Q: How does a nanobody grip a surface that mixes acidic, basic and nonpolar side chains, when covering a charge means stripping away its water? The target is an acylphosphatase from Alphaproteobacteria.

Target sequence: MADQQVRLLITGRVQGVWYRGWTVETATKLGLKGWVRNLMSGQVEAVAQGDESSIDALIKACHDGPQLASVESIDVTEDNSPLDDVDDFRQIK

Starting nanobody: QLQLVESGGGLVQAGGSMRLSCAASRNDSDYFVGWHRQAPGKQRELVAKIVDIYTLYADSVKGRFTISRDNTKNTVYLQMNSLKVEDTAVYYCAAFDFELLKRYWGQGTQVTVSS

Backbone model:
Amino acid sequence: MADQQVRLLITGRVQGVWYRGWTVETATKLGLKGWVRNLMSGQVEAVAQGDESSIDALIKACHDGPQLASVESIDVTEDNSPLDDVDDFRQIK
Amino acid sequence: QLQLVESGGGLVQAGGSMRLSCAASRNDSDYFVGWHRQAPGKQRELVAKIVDIYTLYADSVKGRFTISRDNTKNTVYLQMNSLKVEDTAVYYCAAFDFELLKRYWGQGTQVTVSS
């Protein structure tokens, strides 16, 4: 089965609550590569690439998030953008 | 152990419609459910899945296929419209268990689209 790549758009009380750091830690434990960032809208955006089961686990975990977060929704879409030279999961600006 | 029972496959003419069903042995929402397919000589590919409250579709089926879930029946459906010969494949129901981090597969149902 080929790797899958998805884009997550996370809405809620998700900035200023350690969401990005938590996401990096969680995605790294799942062996995923990609990135996470804050948007000016107040949302958090992530791109994750890896096996389908690890991506499913990340999406489920992201609904909970860190203790102080309150997730209202996660919009998940297929992503085809290149992830060249990325071999880990990291925060970006 | 999660068990998945598929039904609904068969032969259909191009342009036609078909509905697949997948019944799960547990009545809970602790798993994502989806459909994959494997055409002869090709790798198994994702067709559609329900990811919590969102749906994800392969580009090749967007606008033609619809996945839905009836939690009262613990059943997931794949409505396939405007079928093409290229949709011919064995279709597999799959579910991902978040506690075990394991994907379970149905045994597959053949869908054959004739010209």

A: It has to match both shape and charge. All structures and binding outcomes here are computed, with a model scoring each interface, and none is measured.

Q: In the binder's CDR2, L56 rests against target T77 and E78. What does L56R do?

A: It is predicted to be deleterious. Arginine could in principle pair with E78, but no reliable pose emerges to explain the result.

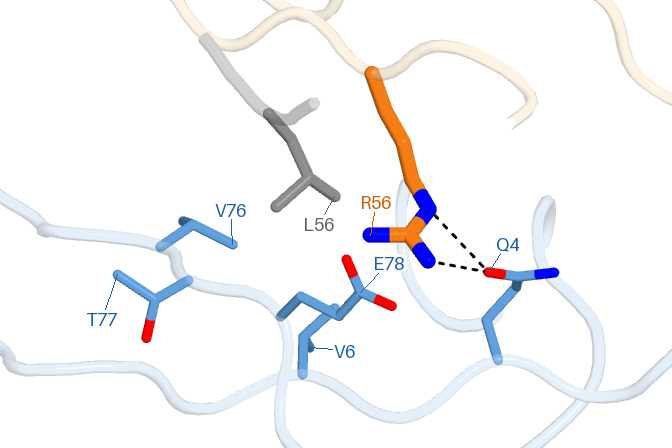
L56R near target V76, T77 and E78, with the old side chain gray, the new one orange and target residues blue. Only one of the repeated predictions is pictured each time, with dashes for its possible hydrogen bonds; only those that persist from model to model count as bonds in the text.

Q: And L56K, beside the same residues?

A: It too is inferior by the score, with uncertain placement. Both results suggest that leucine suits this spot better than a positive charge.

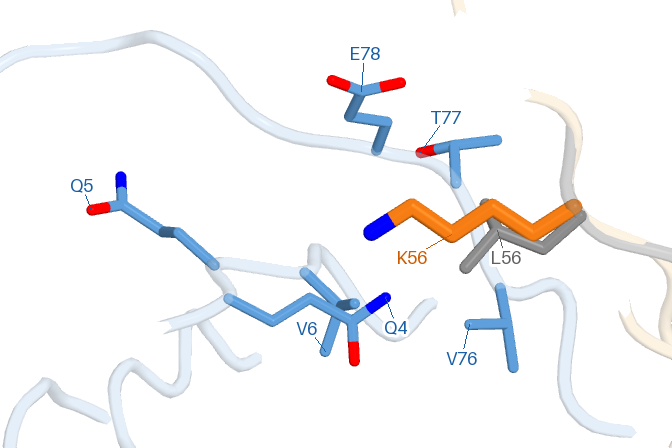
L56K, laid onto the earlier design's pose, near target V76, T77 and E78.

Q: R103 in CDR3 forms salt bridges with target E52 and D56 and a hydrogen bond with S53. What about R103H?

A: The replacement is predicted to be deleterious. Its contacts are unresolved, but histidine is probably too short and too rarely charged to bridge both acids.

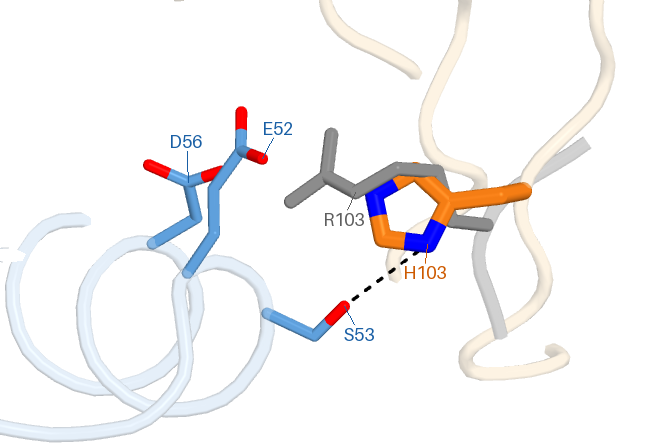
R103H near target E52, S53 and D56.

Q: F32 in CDR1 lies against target D56, I59 and K60. How does F32I fare?

A: It is inferior by the score. Without a dependable structure, the cause stays open.

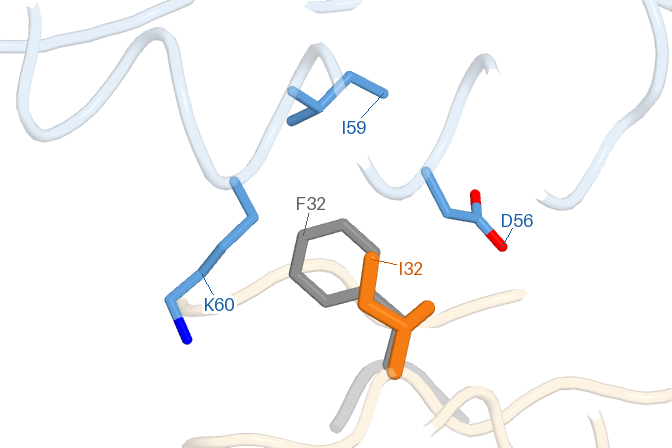
F32I near target D56, I59 and K60.

Q: What if R103K puts lysine opposite target E52 and D56?

A: That is predicted to be deleterious. The geometry is uncertain, but positive charge alone seems insufficient.

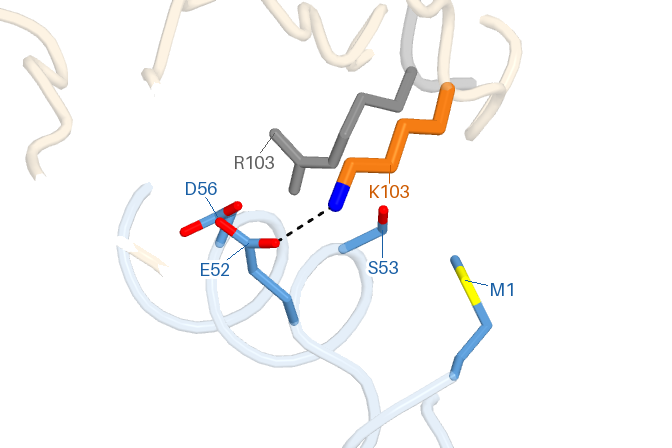
R103K near target M1, E52, S53 and D56.

Q: A58 in CDR2 only grazes target E78. What does A58H do?

A: It is predicted to be neutral, with no trustworthy pose. The starting design remains the current lead.

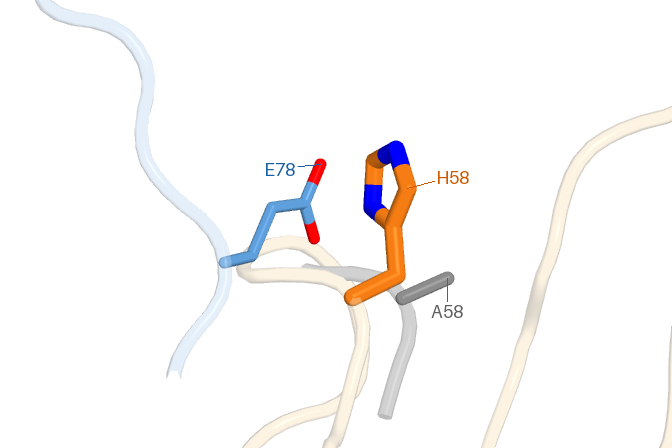
A58H near target E78.

Q: Y54 in CDR2 touches target I74 and D75, and hydrogen-bonds to S73 and the I74 backbone. What about Y54W?

A: This variant is inferior by the score. Its placement is unclear, though added bulk or the missing hydroxyl could be responsible.

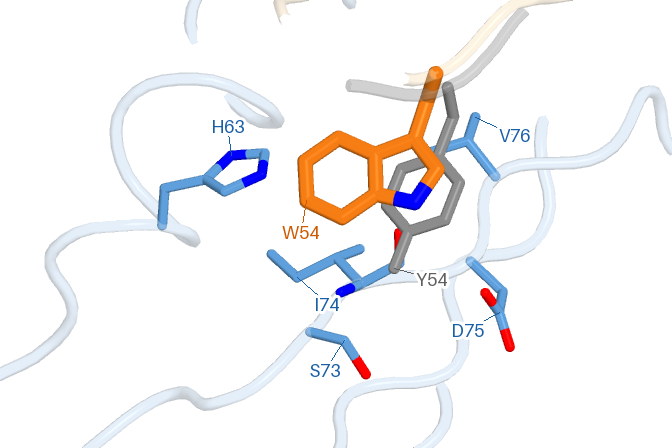
Y54W near target H63, S73, I74 and D75.

Q: And Y54S, against that same stretch?

A: It is far superior by the score and becomes the current lead. Serine hydrogen-bonds to target D75 and the V76 backbone, while binder F98 loses contact with target D56 and A57. A small hydroxyl-bearing residue probably fits this strand more easily than a ring.

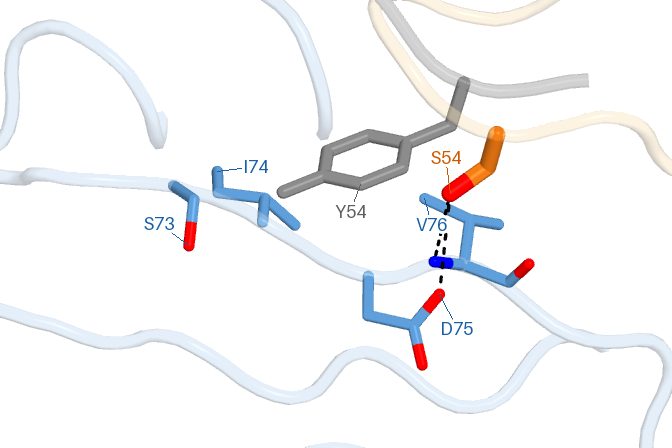
Y54S near target S73, I74, D75 and V76.

Q: D52 in CDR2 touches and hydrogen-bonds to target H63. What does D52V do?

A: It is predicted to be beneficial and joins Y54S in the current lead. Valine lies against target K60 and H63. Among other shifts, binder V51 reaches target D56, F32 leaves target I59, and S54 now bonds to target H63 and the I74 backbone. Removing a charge that is costly to bury may explain the gain.

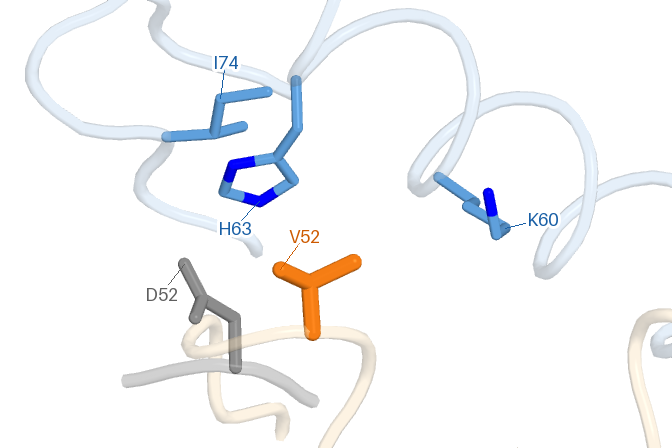
D52V near target K60, H63 and I74.

Q: Binder R103 still bridges target E52 and D56. How does R103K fare in this background?

A: It is again inferior by the score. Lysine keeps only the E52 salt bridge, suggesting that arginine's broad guanidinium group is what spans both acids.

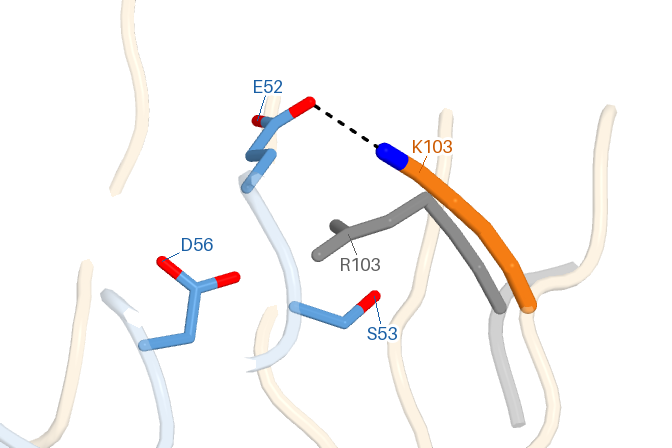
R103K near target E52, S53 and D56.

Q: F96 in CDR3 sits against target S53 and D56. What about F96K?

A: It is predicted to be strongly deleterious, despite a new hydrogen bond to S53 and a salt bridge to D56. Binder R103 loses its packing against target E52. The new bonds probably cannot repay losing the ring and dehydrating a lysine near other positive charges.

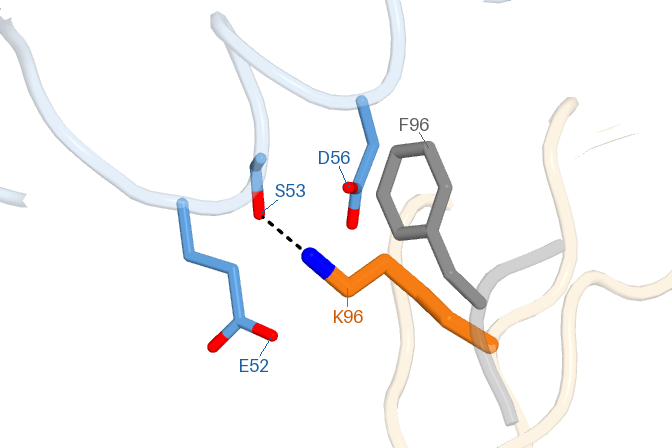
F96K near target E52, S53 and D56.

Q: Binder F32 now leans on target K60. What does F32E do?

A: It is predicted to be neutral and is not kept. Glutamate touches target D56, close to the like charges of both D56 and E52. Meanwhile binder D30 gains a salt bridge to target K60, V51 reaches K60, and F98 regains target A57. Repulsion may cancel a benefit of removing the ring.

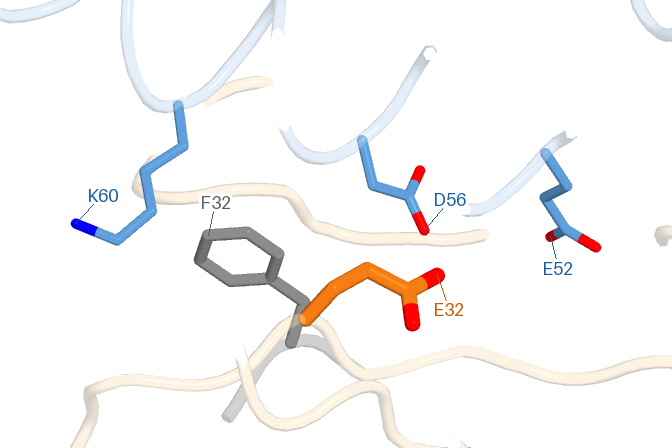
F32E near target E52, D56 and K60.

Q: Binder S54 hydrogen-bonds to target H63 and the I74 backbone. How does S54A compare?

A: It is inferior by the score. Alanine loses both bonds and scarcely reaches target I74 and V76, so serine's hydroxyl appears to matter along with its size.

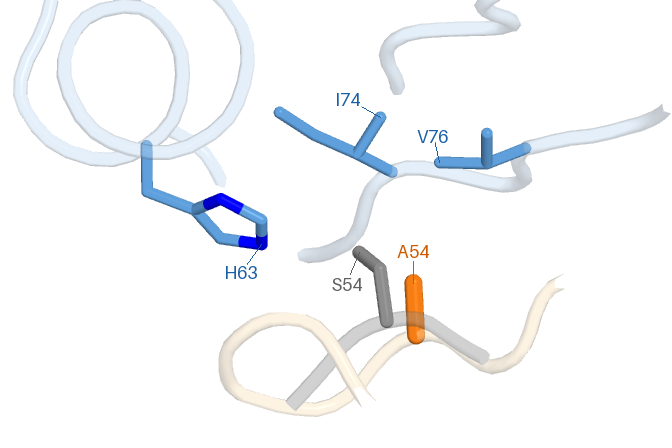
S54A near target H63, I74 and V76.

Q: What about F32A, replacing the ring that touches target K60?

A: It is predicted to be strongly beneficial and enters the current lead. Alanine contacts target D56, which binder F96 no longer touches. As with F32E, V51 gains target K60 and F98 gains A57. A small, uncharged residue plausibly lets its neighbors settle onto the helix without repulsion. Branched isoleucine, in the earlier background, may have been too bulky for that.

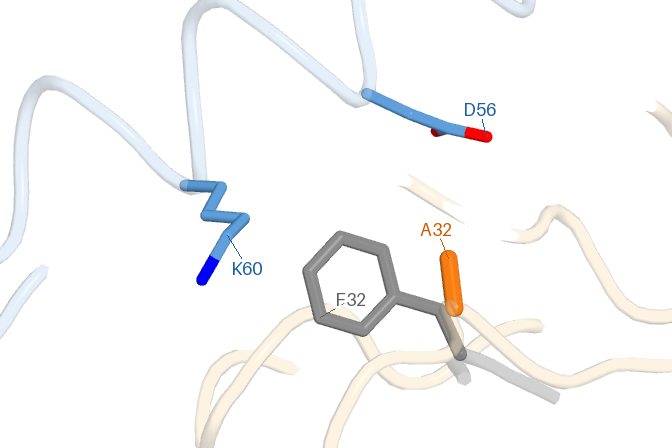
F32A near target D56 and K60.

Q: Binder F96 now rests on target S53. What does F96Y do?

A: It is level by the score, so phenylalanine stays. Tyrosine keeps the same contact, and its hydroxyl seems to add nothing.

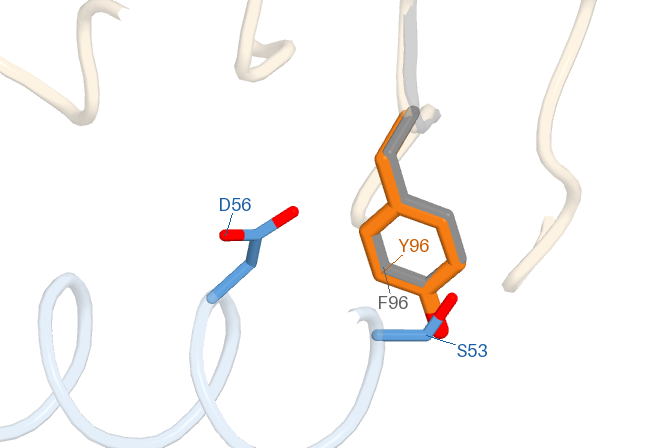
F96Y near target S53 and D56.

Q: K49 in CDR2 forms salt bridges with target E52 and D56 and a hydrogen bond with Q4. What about K49I?

A: That variant is far inferior by the score. Isoleucine makes none of those bonds and hardly reaches the acids, probably leaving them covered but short of a positive partner.

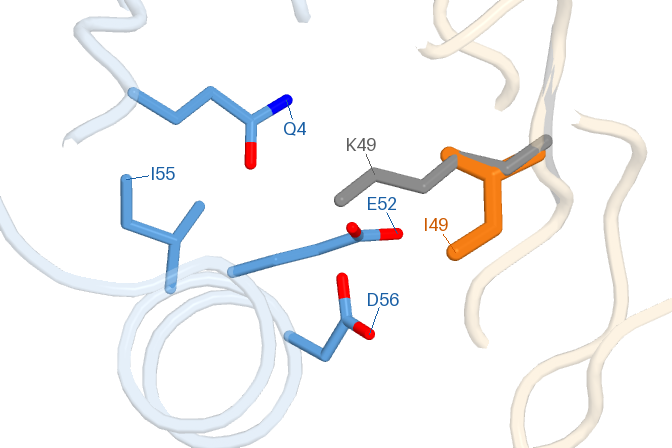
K49I near target Q4, E52, I55 and D56.

Q: Binder A58 still just brushes target E78. How does A58Y fare?

A: It is predicted to be deleterious. Tyrosine does pack against E78, so the contacts do not explain the loss.

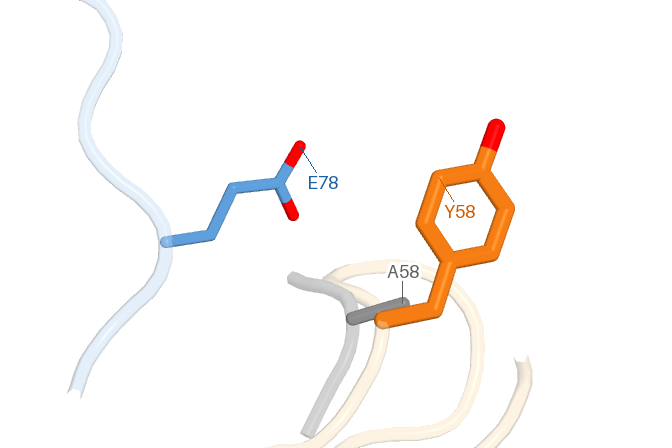
A58Y near target E78.

Q: Binder V52 lies against target K60 and H63. What does V52Q do?

A: It is predicted to be neutral, and valine stays. Glutamine touches the same residues, suggesting that shedding aspartate matters more here than being hydrophobic.

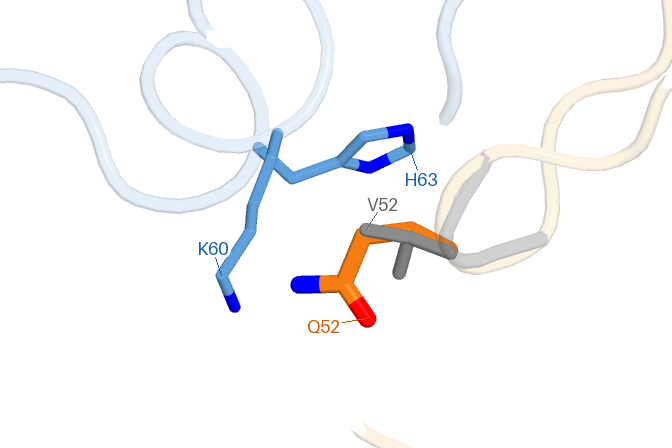
V52Q near target K60 and H63.

Q: Which variant ranks highest overall?

A: F32A+D52V+Y54S, which is far superior to the start by the score and has a confidently predicted interface.

Its sequence: QLQLVESGGGLVQAGGSMRLSCAASRNDSDYAVGWHRQAPGKQRELVAKIVVISTLYADSVKGRFTISRDNTKNTVYLQMNSLKVEDTAVYYCAAFDFELLKRYWGQGTQVTVSS

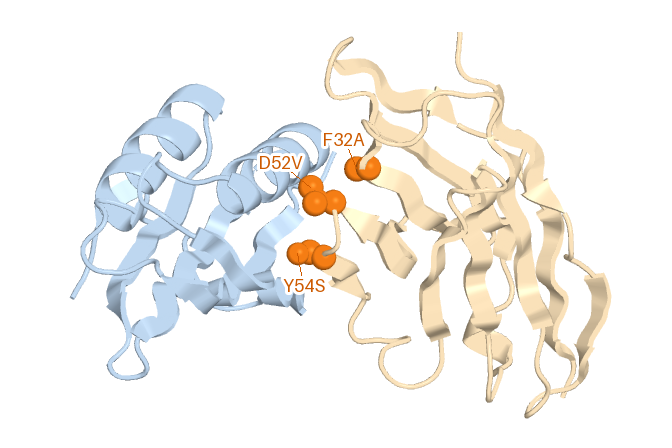
The whole final complex, with the target pale blue, the binder pale orange and the side chains of F32A+D52V+Y54S as orange spheres.

Q: What does this target want from a binder?

A: The predictions favor lysine at binder position 49 and arginine at 103, each pairing with both E52 and D56 on the target helix. Around them, they favor alanine at 32, an aromatic ring at 96, and an uncharged residue such as valine or glutamine at 52. Binder V51 and F98 add modelled packing along that helix, though no variant tests them. Toward the target strand, the preferences are serine at 54, small and able to hydrogen-bond, and leucine at 56.

The predictions argue against replacing K49 or R103, placing a positive charge at 56 or 96, putting large rings at 32 or 54, or adding tyrosine at 58. An extra contact or salt bridge is not enough to improve predicted binding, since the side chain must also suit the space and charges around it.